# Designing an Antibody Against a DUF4157 Domain, Swap by Swap

The most distinctive feature of this site is an aspartate: a lone negative charge on a loop, surrounded mostly by glycines and greasy side chains. The target is a DUF4157 domain-containing protein from unclassified Ruegeria, and the binder is an antibody Fv, one heavy-chain and one light-chain variable domain.

Target sequence: MKTEEAEKIVKGLRNKKAKTKAIKDEIVGTKATKLDKKLTESLGGVLGADLSGVRIHTGGNAADLCKSLSAKAFTNGKDIYFAKSSDAKNNKLIAHELTHVVQQANGRMPKPMKGKVLVSK

Starting binder, heavy-chain then light-chain: VH: QVQLQQSGSEMARPGASVKLPCKASGDTLFYGISHWVKQRHGHGPEWIGNIDLVLEITNYAEKFKNKVTLTVDRSSRTVYMHLSRLTSEDSAVYYCTRFVGTYYSDYWGQGTSLTVSS VL: DILMTQTPLSLPVSLGDQASISCRSSQNAKNIFGYNALEWYLQRPGQSPKLLIYKASNLYSGVPDRFSGSGSGTDFTLKISRVEAEDLGIYYCFQNLNTPSTFGGGTKLEIK

Modelled complex:
């Protein structure tokens, strides 16, 4: 993702806030991958954050939890969970979720409590 | 190379307001977080607040919430700190910074010396 | 607010000495990304603070390798293996975990 594209996506989210929602079950069985290095650099630059610790999750019960949350994805700290593997490779959706992770880390959004996750539309 | 340009000295009367600029040069992207720091003569630095240059999200220490407002003008690549209802307690050096997390780049202005006197 | 407590307040040295400065935070400095949001700065008279160490132990670009940082959680240490004249000044630890970010009280490194 080019830095100019990342900036445009992040600016579009400036006034949008995610909400904390309860999850029905523990998150189990997901596979985690590291954030792509080029994406880490471009989004981290734009967001003013070191994103190297971020993990992208698919599989396990992630799809079922997303369905119960009426969302394509949710976050818990540095971990982002996608319902579909194709969405986990979509740089625009990743940028959307990472903006909320950074907002949460900067204290703008509630930190997740046990049994709760951050959800955006 | 990013350089943060601040005015060297500012003077104001009690009760007035002042707008302290922090202009970035050599920075075509203008990303990251700008932190602001107050330092009275003979004292340690004190964190005032910050602003995210893209999201424009602000955070302030409680002590400064009713004193300070941070704004950004992307077209001039300038962050402004607005101080209101000035008193002699506001006389200090004010530093602006720029933090860019991915590269862990930390840039500091040379500071603006604000003097509030009758 | 997170209180940052530095010791000692003043550290007299001879050039070439080792120096060790302690910083304790009132809360665990580890953020949601799993690293310590703890920085060390040096301020010389009439200058802005200069970053030395970030994430508790990472040496900032251009800083001499005689500086090192260690610690995790609540207890942190800055060490200088061989003090040089340019190292004199006031050292501050700084947490950037939560709003408000806070500085320690400072440690003045000065010649005996």
């Amino acid at each position: 993702m080019k830095t100019e594209e990342a900036e445009k996506i992040v600016k579009g989210l400036r006034n949008k806030k995610a909400k904390t929602k309860a999850i029905k079950d523990e998150i189990v069985g997901t596979k985690a991958t590291k954030l792509d290095k080029k994406l880490t650099e471009s989004l981290g630059g734009v967001l003013g954050a070191d994103l190297s610790g971020v993990r992208i999750h698919t599989g396990g019960n992630a799809a079922d939890l997303c369905k119960s949350l009426s969302a394509k994805a949710f976050t818990n700290g540095k971990d982002i969970y996608f319902a579909k593997s194709s969405d986990a490779k979509n740089n625009k959706l990743i940028a959307h979720e990472l903006t909320h992770v950074v907002q949460q880390a900067n204290g703008r959004m509630p930190k997740p409590m046990k049994g709760k996750v951050l959800v955006s539309k | 190379q990013v350089q943060l340009q601040q005015s060297g000295s500012e003077m104001a009367r009690p009760g007035a307001s002042v707008k302290l600029p922090c202009k970035a040069s050599g920075d075509t992207l203008f990303y990251g977080i700008s932190h602001w720091v107050k330092q009275r003569h003979g004292h340690g630095p004190e964190w005032i607040g910050n602003i995210d240059l893209v999201l424009e999200i602000t955070n302030y220490a409680e002590k400064f919430k009713n004193k300070v407002t941070l704004t950004v003008d992307r077209s001039s690549r300038t962050v402004y700190m607005h101080l209101s209802r000035l008193t002699s307690e506001d006389s200090a050096v004010y530093y602006c910074t720029r933090f860019v997390g991915t590269y862990y780049s930390d840039y500091w202005g040379q500071g603006t010396s604000l003097t509030v006197s009758s | 607010d997170i209180l940052m407590t530095q010791t000692p307040l003043s550290l007299p040295v001879s050039l070439g000495d080792q120096a060790s400065i302690s910083c304790r935070s009132s809360q665990n400095a580890k953020n949601i990304f799993g690293y310590n949001a703890l920085e060390w700065y040096l301020q010389r008279p009439g200058q802005s603070p200069k970053l030395l160490i970030y994430k508790a132990s990472n040496l900032y670009s251009g800083v001499p390798d005689r500086f090192s940082g260690s610690g995790s959680g609540t207890d942190f240490t800055l060490k200088i293996s061989r003090v040089e004249a340019e190292d004199l000044g006031i050292y501050y630890c700084f947490q950037n975990l939560n709003t408000p970010s806070t500085f320690g009280g400072g440690t003045k490194l000065e010649i005996k």

Residues are numbered sequentially along each chain shown. The aspartate is target Asp50, and light-chain Lys55, in CDR-L2, forms a salt bridge with it. On a nearby helix, target Arg14 pairs with heavy-chain Glu56 in CDR-H2. Between these charges lie target Val10, Val46, Val101 and Ala105, met by greasy binder side chains.

Nothing here is measured: the structures are modelled, and each verdict on binding rests on a computed estimate of the interface. Each design changes the current lead, which at first is the starting binder, and replaces it only if predicted to bind better.

## Heavy-chain p.Thr102Ser with light-chain p.Asn98Ile

Q: Rate heavy-chain p.Thr102Ser plus light-chain p.Asn98Ile as a modification to the binder's binding.

A: Beneficial, most likely; both swaps enter the current lead. In CDR-H3, Thr102 hydrogen-bonds through its side chain to the backbone of target Thr40 and Gly45 and rests against Glu41. Ser102 holds none of this. In CDR-L3, Asn98 only grazes target Lys111, and Ile98 only grazes Arg108. The gains appear nearby: heavy-chain Ile57 reaches Asn106, and light-chain Thr99 hydrogen-bonds to Arg108. These may compensate, but the direct contacts don't explain the improvement.

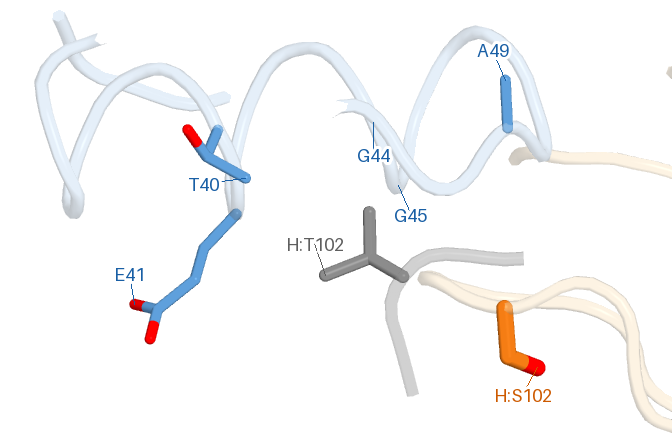
Heavy-chain p.Thr102Ser, old side chain gray and new one orange, near target Thr40, Glu41, Gly44, Gly45 and Ala49 in blue. In every panel, a dashed line is a polar contact in that particular model; the text follows the consensus of the predictions, so the two can differ.

## Heavy-chain p.Leu55Tyr with light-chain p.Ile98Val

Q: Heavy-chain p.Leu55Tyr and light-chain p.Ile98Val: keep or toss, binding-wise?

A: Toss; predicted binding worsens by a large margin, and the current lead stays. Leu55, in CDR-H2, nestles against target Val10, Leu47 and Gln103, while light-chain Ile98 merely brushes Arg108. With both swaps, the model no longer settles on a trustworthy arrangement, so there are no new contacts to read. Tyrosine is bulkier than leucine and carries a polar hydroxyl, which perhaps suits this largely greasy spot poorly. The pair is tested together, so the blame can't be divided.

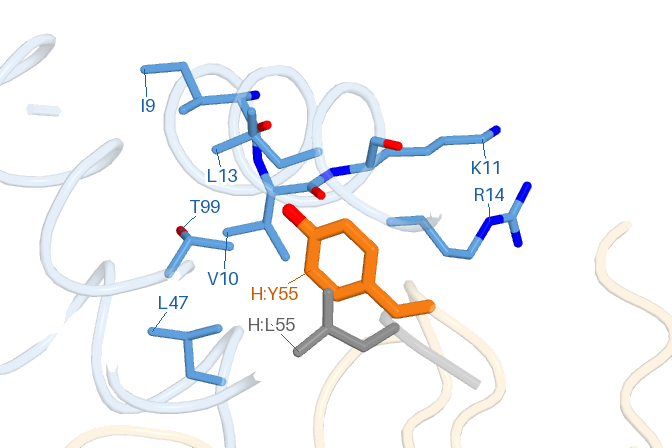
Heavy-chain p.Leu55Tyr, laid onto the earlier design's pose, near target Ile9, Val10, Lys11, Leu13, Arg14, Leu47 and Thr99.

## Heavy-chain p.Ile33Glu with heavy-chain p.Val100Thr

Q: Should heavy-chain p.Ile33Glu and p.Val100Thr go into the affinity-maturation round?

A: No; they seem to undermine binding severely, by prediction, and the current lead stands. Ile33, in CDR-H1, sits against target Gly48, and Val100, in CDR-H3, skims Gly45. The doubly changed binder has no reliable modelled pose. Glutamate puts a negative charge where a greasy side chain was, with no basic partner among the old contacts, a plausible cause of the drop. The part played by Thr100 is unknown.

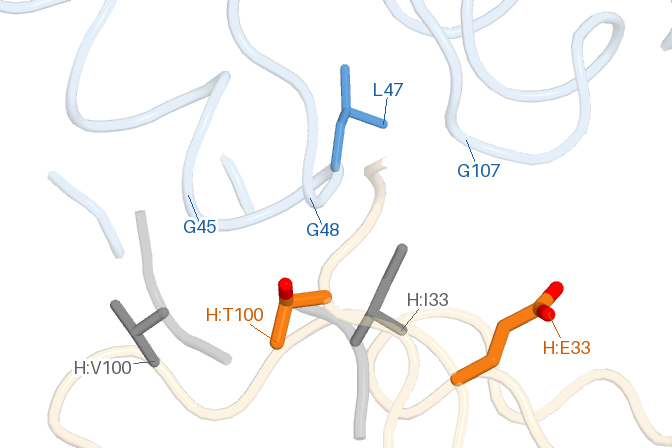
Heavy-chain p.Ile33Glu and p.Val100Thr near target Gly45, Leu47, Gly48 and Gly107.

## Heavy-chain p.Asp52Asn with light-chain p.Ile32Phe

Q: True or false: the variant with heavy-chain p.Asp52Asn and light-chain p.Ile32Phe would outperform the current lead in binding the target.

A: True, it is predicted to outperform it, and both swaps carry forward. Asp52, in CDR-H2, just touches target Val46 and Leu47; Asn52 uses its side chain to hydrogen-bond to the backbone of Leu47. In CDR-L1, Ile32 lies against Gly77, Lys78, Pro110 and Pro112, whereas Phe32 concentrates on Lys78 and Pro112. A broad aromatic ring beside a proline is a reasonable match, though the design can't say which swap matters more.

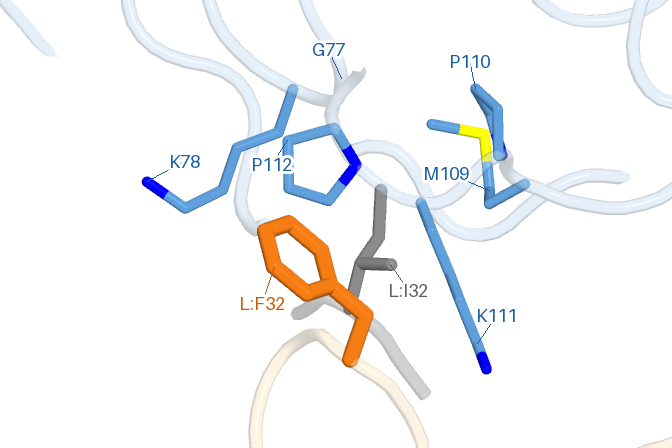
Light-chain p.Ile32Phe near target Gly77, Lys78, Met109, Pro110, Lys111 and Pro112.

## Heavy-chain p.Tyr31Ile with light-chain p.Lys30Ile and p.Tyr35Leu

Q: Is the variant with heavy-chain p.Tyr31Ile and light-chain p.Lys30Ile and p.Tyr35Leu an improvement over the current lead for binding the target?

A: Yes, a predicted improvement, and all three swaps are kept. Tyr31, in CDR-H1, meets target Thr3, Gly45 and Val46; Ile31 keeps the last two and exchanges Thr3 for Glu7. Light-chain residue 30 has no lasting target contact before or after. Tyr35, in CDR-L1, hydrogen-bonds to Asp50 and lies against it, while Leu35 only grazes Asp50 and Ser52. That loss makes the gain surprising. Elsewhere, heavy-chain Phe99 reaches Gly48, and light-chain Phe32 adds Pro110 and Lys111, which may offset it.

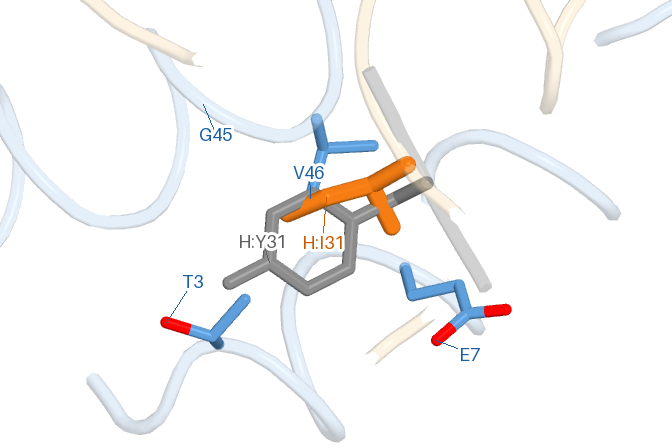
Heavy-chain p.Tyr31Ile near target Thr3, Glu7, Gly45 and Val46.

## Light-chain p.Leu35Val with light-chain p.Lys55Leu

Q: Say we engineer light-chain p.Leu35Val and p.Lys55Leu into the binder. Gain, loss, or no real change in binding?

A: Loss, by prediction, so neither swap is carried forward. Leu35 skims target Asp50 and Ser52; Val35 skims only Asp50. Lys55 forms a salt bridge with Asp50, and Leu55 can do no more than brush it. Losing a positive charge opposite an aspartate is the likeliest reason, although the swaps aren't separated. Light-chain Phe32 also loses Pro110, while the backbone of heavy-chain Val54 gains a hydrogen bond to Arg14.

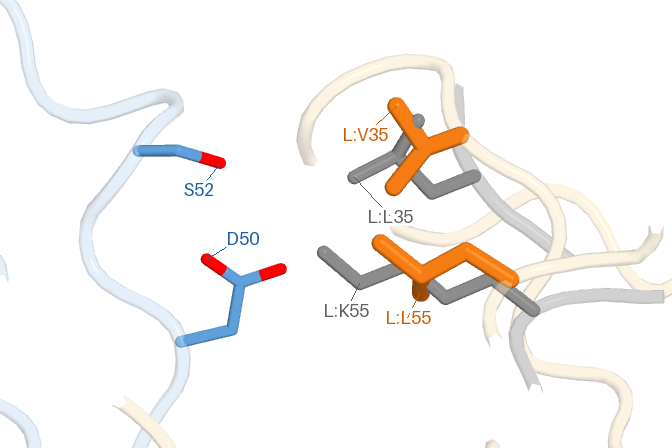
Light-chain p.Leu35Val and p.Lys55Leu near target Asp50 and Ser52.

## Heavy-chain p.Ile33Ala with heavy-chain p.Val100Leu

Q: Rate heavy-chain p.Ile33Ala plus p.Val100Leu as a modification to the binder's binding.

A: Beneficial, most likely, and both swaps join the current lead. Ile33 sits on target Gly48, which the smaller Ala33 only grazes. Val100 has no lasting contact; Leu100 lightly touches Gly44 and Gly45. Larger changes occur around them. Heavy-chain Tyr104 now hydrogen-bonds to Asp50, and Gly32 forms a backbone-to-backbone hydrogen bond with Val46. Heavy-chain Val54 loses Glu7, and light-chain Phe33 replaces Phe32 at Pro110 but leaves Gly53. The new polar contact at Asp50 may contribute to the gain.

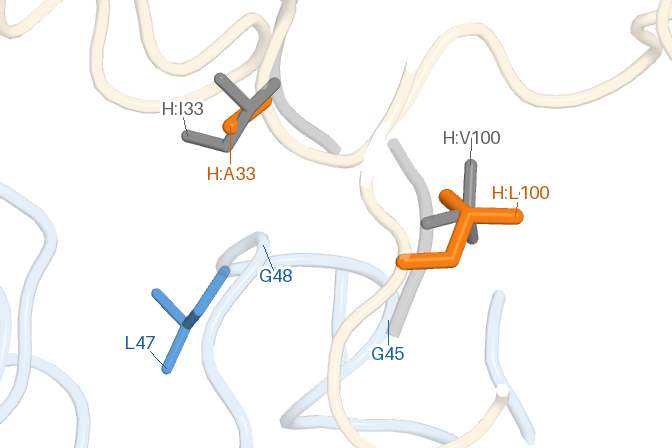
Heavy-chain p.Ile33Ala and p.Val100Leu near target Gly45, Leu47 and Gly48.

## Heavy-chain p.Thr28Ser and p.Thr58Ile with light-chain p.Pro100Thr

Q: Heavy-chain p.Thr28Ser and p.Thr58Ile with light-chain p.Pro100Thr: keep or toss, binding-wise?

A: Keep; predicted binding improves, and all three swaps carry forward. Heavy-chain residue 28 and light-chain residue 100 have no lasting target contact in either version. In CDR-H2, Thr58 has none either, but the backbone of Ile58 hydrogen-bonds to target Arg108. Its neighbors Leu55 and Ile57 gain Val102 and Arg108, and Asn59 still hydrogen-bonds to Asn106, though no longer to its backbone. Gly32 loses its bond with Val46, and light-chain Phe33 leaves Met109. Fuller CDR-H2 contact may explain the gain, but no single swap earns the credit.

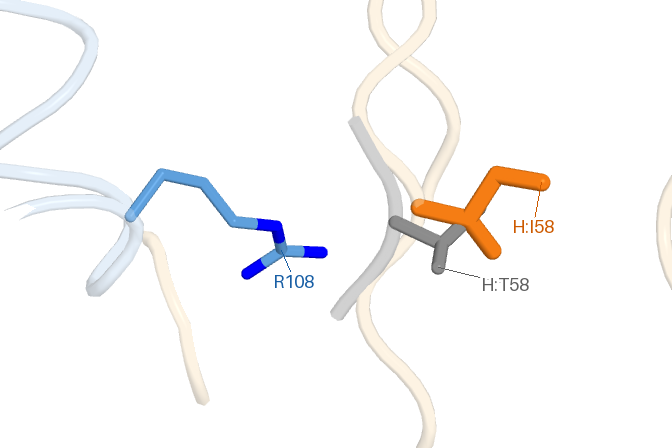
Heavy-chain p.Thr58Ile near target Arg108.

## Heavy-chain p.Tyr104Ser with light-chain p.Phe32Ile

Q: Should heavy-chain p.Tyr104Ser and light-chain p.Phe32Ile go into the affinity-maturation round?

A: No; they seem to undermine binding, by prediction, and the current lead remains. Tyr104, in CDR-H3, hydrogen-bonds to target Asp50 and lies against it; Ser104 has no lasting contact. Phe32 covers Gly77, Gln104, Ala105 and Pro112, but Ile32 keeps only Ala105. Both new side chains are smaller, which probably accounts for the lost coverage. Heavy-chain Leu55 also lets go of Arg14 and Leu47.

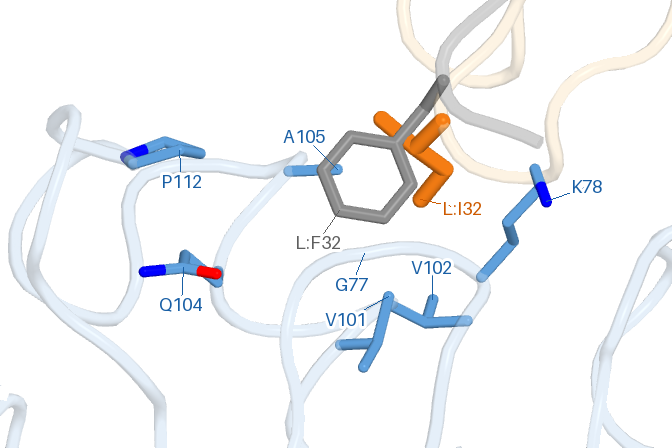
Light-chain p.Phe32Ile near target Gly77, Lys78, Val101, Val102, Gln104, Ala105 and Pro112.

## Heavy-chain p.Ser105Phe with light-chain p.Ala29Val

Q: True or false: the variant with heavy-chain p.Ser105Phe and light-chain p.Ala29Val would outperform the current lead in binding the target.

A: False, the two are predicted to tie, and the current lead stays. Neither position, in CDR-H3 or CDR-L1, has a lasting target contact before or after its swap. That fits a flat result: extra greasy bulk does little where it meets no target surface. The side effects are small, with light-chain Phe33 losing Val102 and heavy-chain Arg74 drifting near the like-charged Arg14.

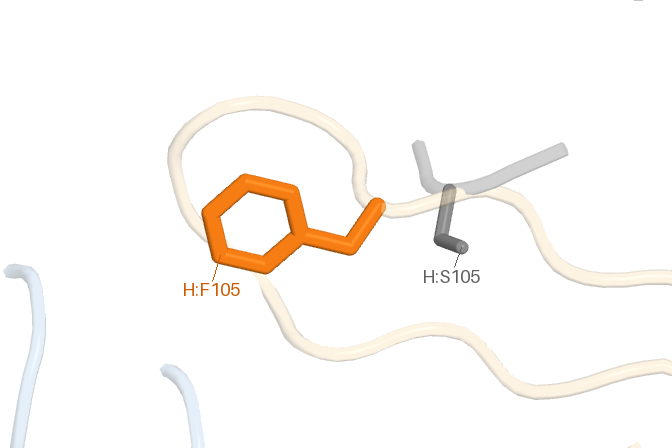
Heavy-chain p.Ser105Phe, with no target residue close enough to be drawn.

## Heavy-chain p.Asn52Met, p.Glu56Ala and p.Gly101His

Q: Is the variant with heavy-chain p.Asn52Met, p.Glu56Ala and p.Gly101His an improvement over the current lead for binding the target?

A: No, it's predicted to be on par, so the current lead is unchanged. Asn52 gives up its side-chain hydrogen bond to the backbone of target Leu47, and Met52 just grazes Leu47, Gly48 and Asn106. Glu56 loses its salt bridge with Arg14, as alanine has no charge to offer. Gly101 skims Gly45; His101 has no steady contact. The contacts don't explain why such losses cost so little, and one swap may be masking another.

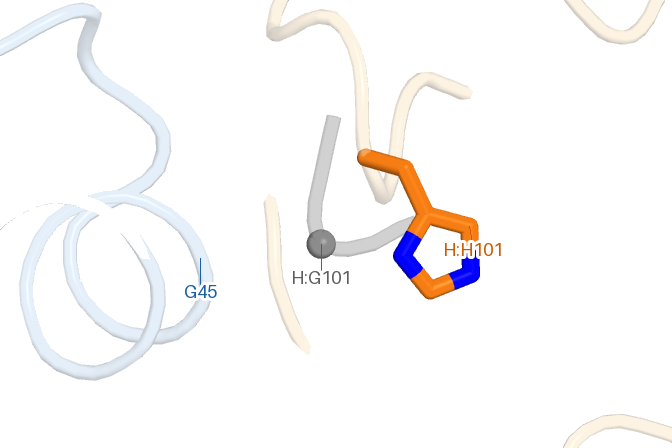
Heavy-chain p.Gly101His near target Gly45.

## Heavy-chain p.Leu29Phe with heavy-chain p.Phe99Pro

Q: Say we engineer heavy-chain p.Leu29Phe and p.Phe99Pro into the binder. Gain, loss, or no real change in binding?

A: No real change is predicted, and the current lead holds. Leu29, in CDR-H1, touches target Thr3, and Phe99, in CDR-H3, touches Gly48; neither replacement keeps a lasting contact. Leu55 also loses Val10 and Arg14, and Arg74 loses its salt bridge with Glu7. The contacts alone would suggest a decline, so the tie remains unexplained.

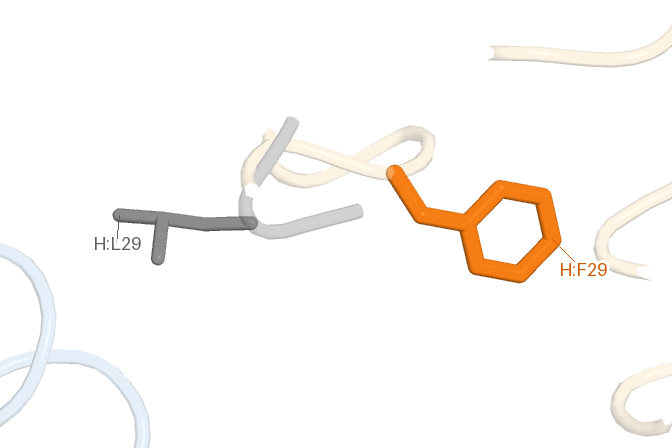
Heavy-chain p.Leu29Phe, with the old binder laid onto the new pose and no target residue close enough to be drawn.

## Heavy-chain p.Leu55Phe with light-chain p.Phe32Tyr

Q: Rate heavy-chain p.Leu55Phe plus light-chain p.Phe32Tyr as a modification to the binder's binding.

A: Harmful, most likely, and the current lead stays. Locally, both swaps look good. Phe55 keeps target Val10, Arg14, Leu47, Val102 and Gln103, adds Thr99, and gains a backbone hydrogen bond to Arg108. Tyr32 keeps every contact of Phe32 and adds a hydrogen bond to Gln104. Yet Glu56 loses Arg14, Asn59 loses Asn106, and Arg74 loses Glu7. The bulkier Phe55 may disturb its neighbors, but the contacts don't settle the matter.

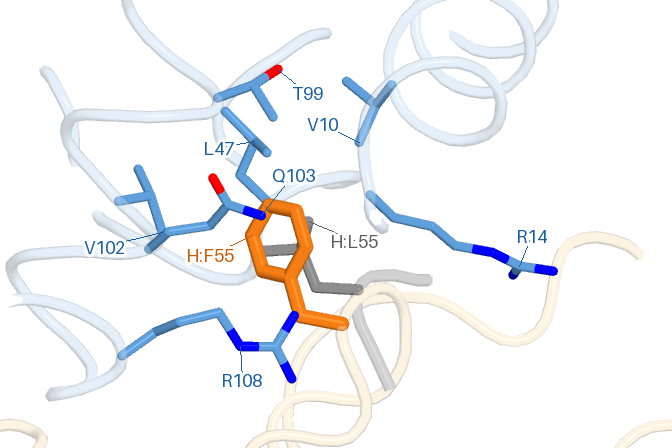
Heavy-chain p.Leu55Phe near target Val10, Arg14, Leu47, Thr99, Val102, Gln103 and Arg108.

## Heavy-chain p.Leu55Ile with light-chain p.Phe32Asn

Q: Heavy-chain p.Leu55Ile and light-chain p.Phe32Asn: keep or toss, binding-wise?

A: Toss; predicted binding worsens. Of Leu55's five target contacts, Ile55 retains only Arg14. Asn32 makes a side-chain hydrogen bond to the backbone of target Ala105 and rests against that residue, but loses Gly77, Gln104 and Pro112. A small polar side chain probably can't replace the aromatic ring's greasy coverage. The swaps come as a pair, so their shares stay unknown.

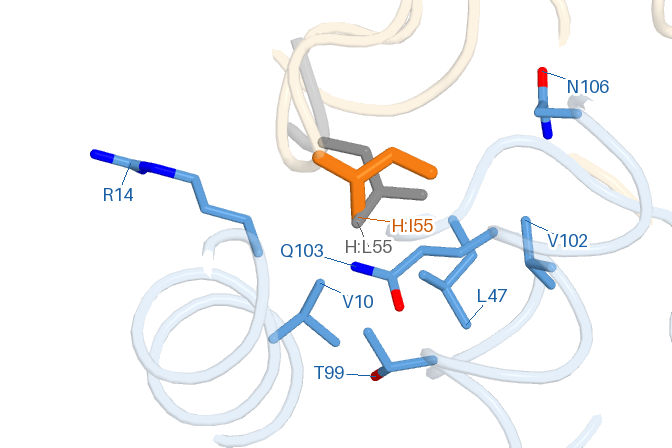
Heavy-chain p.Leu55Ile near target Val10, Arg14, Leu47, Thr99, Val102, Gln103 and Asn106.

## The overall best design

The best is the design that brings in heavy-chain p.Thr28Ser and p.Thr58Ile with light-chain p.Pro100Thr, on top of all swaps kept earlier. It is predicted to bind far better than the starting binder, with a confidently modelled interface.

Final binder, heavy-chain then light-chain: VH: QVQLQQSGSEMARPGASVKLPCKASGDSLFIGASHWVKQRHGHGPEWIGNINLVLEIINYAEKFKNKVTLTVDRSSRTVYMHLSRLTSEDSAVYYCTRFLGSYYSDYWGQGTSLTVSS VL: DILMTQTPLSLPVSLGDQASISCRSSQNAINFFGLNALEWYLQRPGQSPKLLIYKASNLYSGVPDRFSGSGSGTDFTLKISRVEAEDLGIYYCFQNLITTSTFGGGTKLEIK

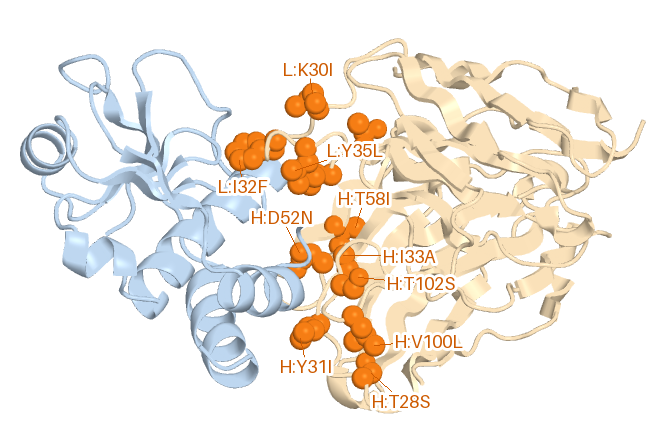
The whole final complex, target pale blue and binder pale orange, with side chains that differ from the start as orange spheres.

## What this target wants from a binder

The predictions favor leucine at heavy-chain position 55, against target Val10, Leu47 and Val102. Tyrosine, phenylalanine and isoleucine all appear in weaker designs, though always beside a light-chain swap. They also favor phenylalanine at light-chain position 32, near Ala105 and Pro112: it arrives in an improved design, and isoleucine, tyrosine and asparagine all accompany declines.

Target Asp50 seems to want a positive or hydrogen-bonding partner. Light-chain Lys55 and heavy-chain Tyr104 fill that role, and losing either coincides with weaker predicted binding. Light-chain Tyr35, however, gives way to leucine in an improved design, so not every contact with Asp50 is essential.

Near target Gly48, heavy-chain position 33 accepts a small alanine, while glutamate there belongs to a design that fails badly. Heavy-chain positions 29, 52, 56, 99 and 101 look more forgiving, since their swaps leave predictions level, but only in combination. The advice is to keep the greasy core and the partners of Asp50, avoid an unpaired charge at position 33, and not assume that an added contact means tighter binding.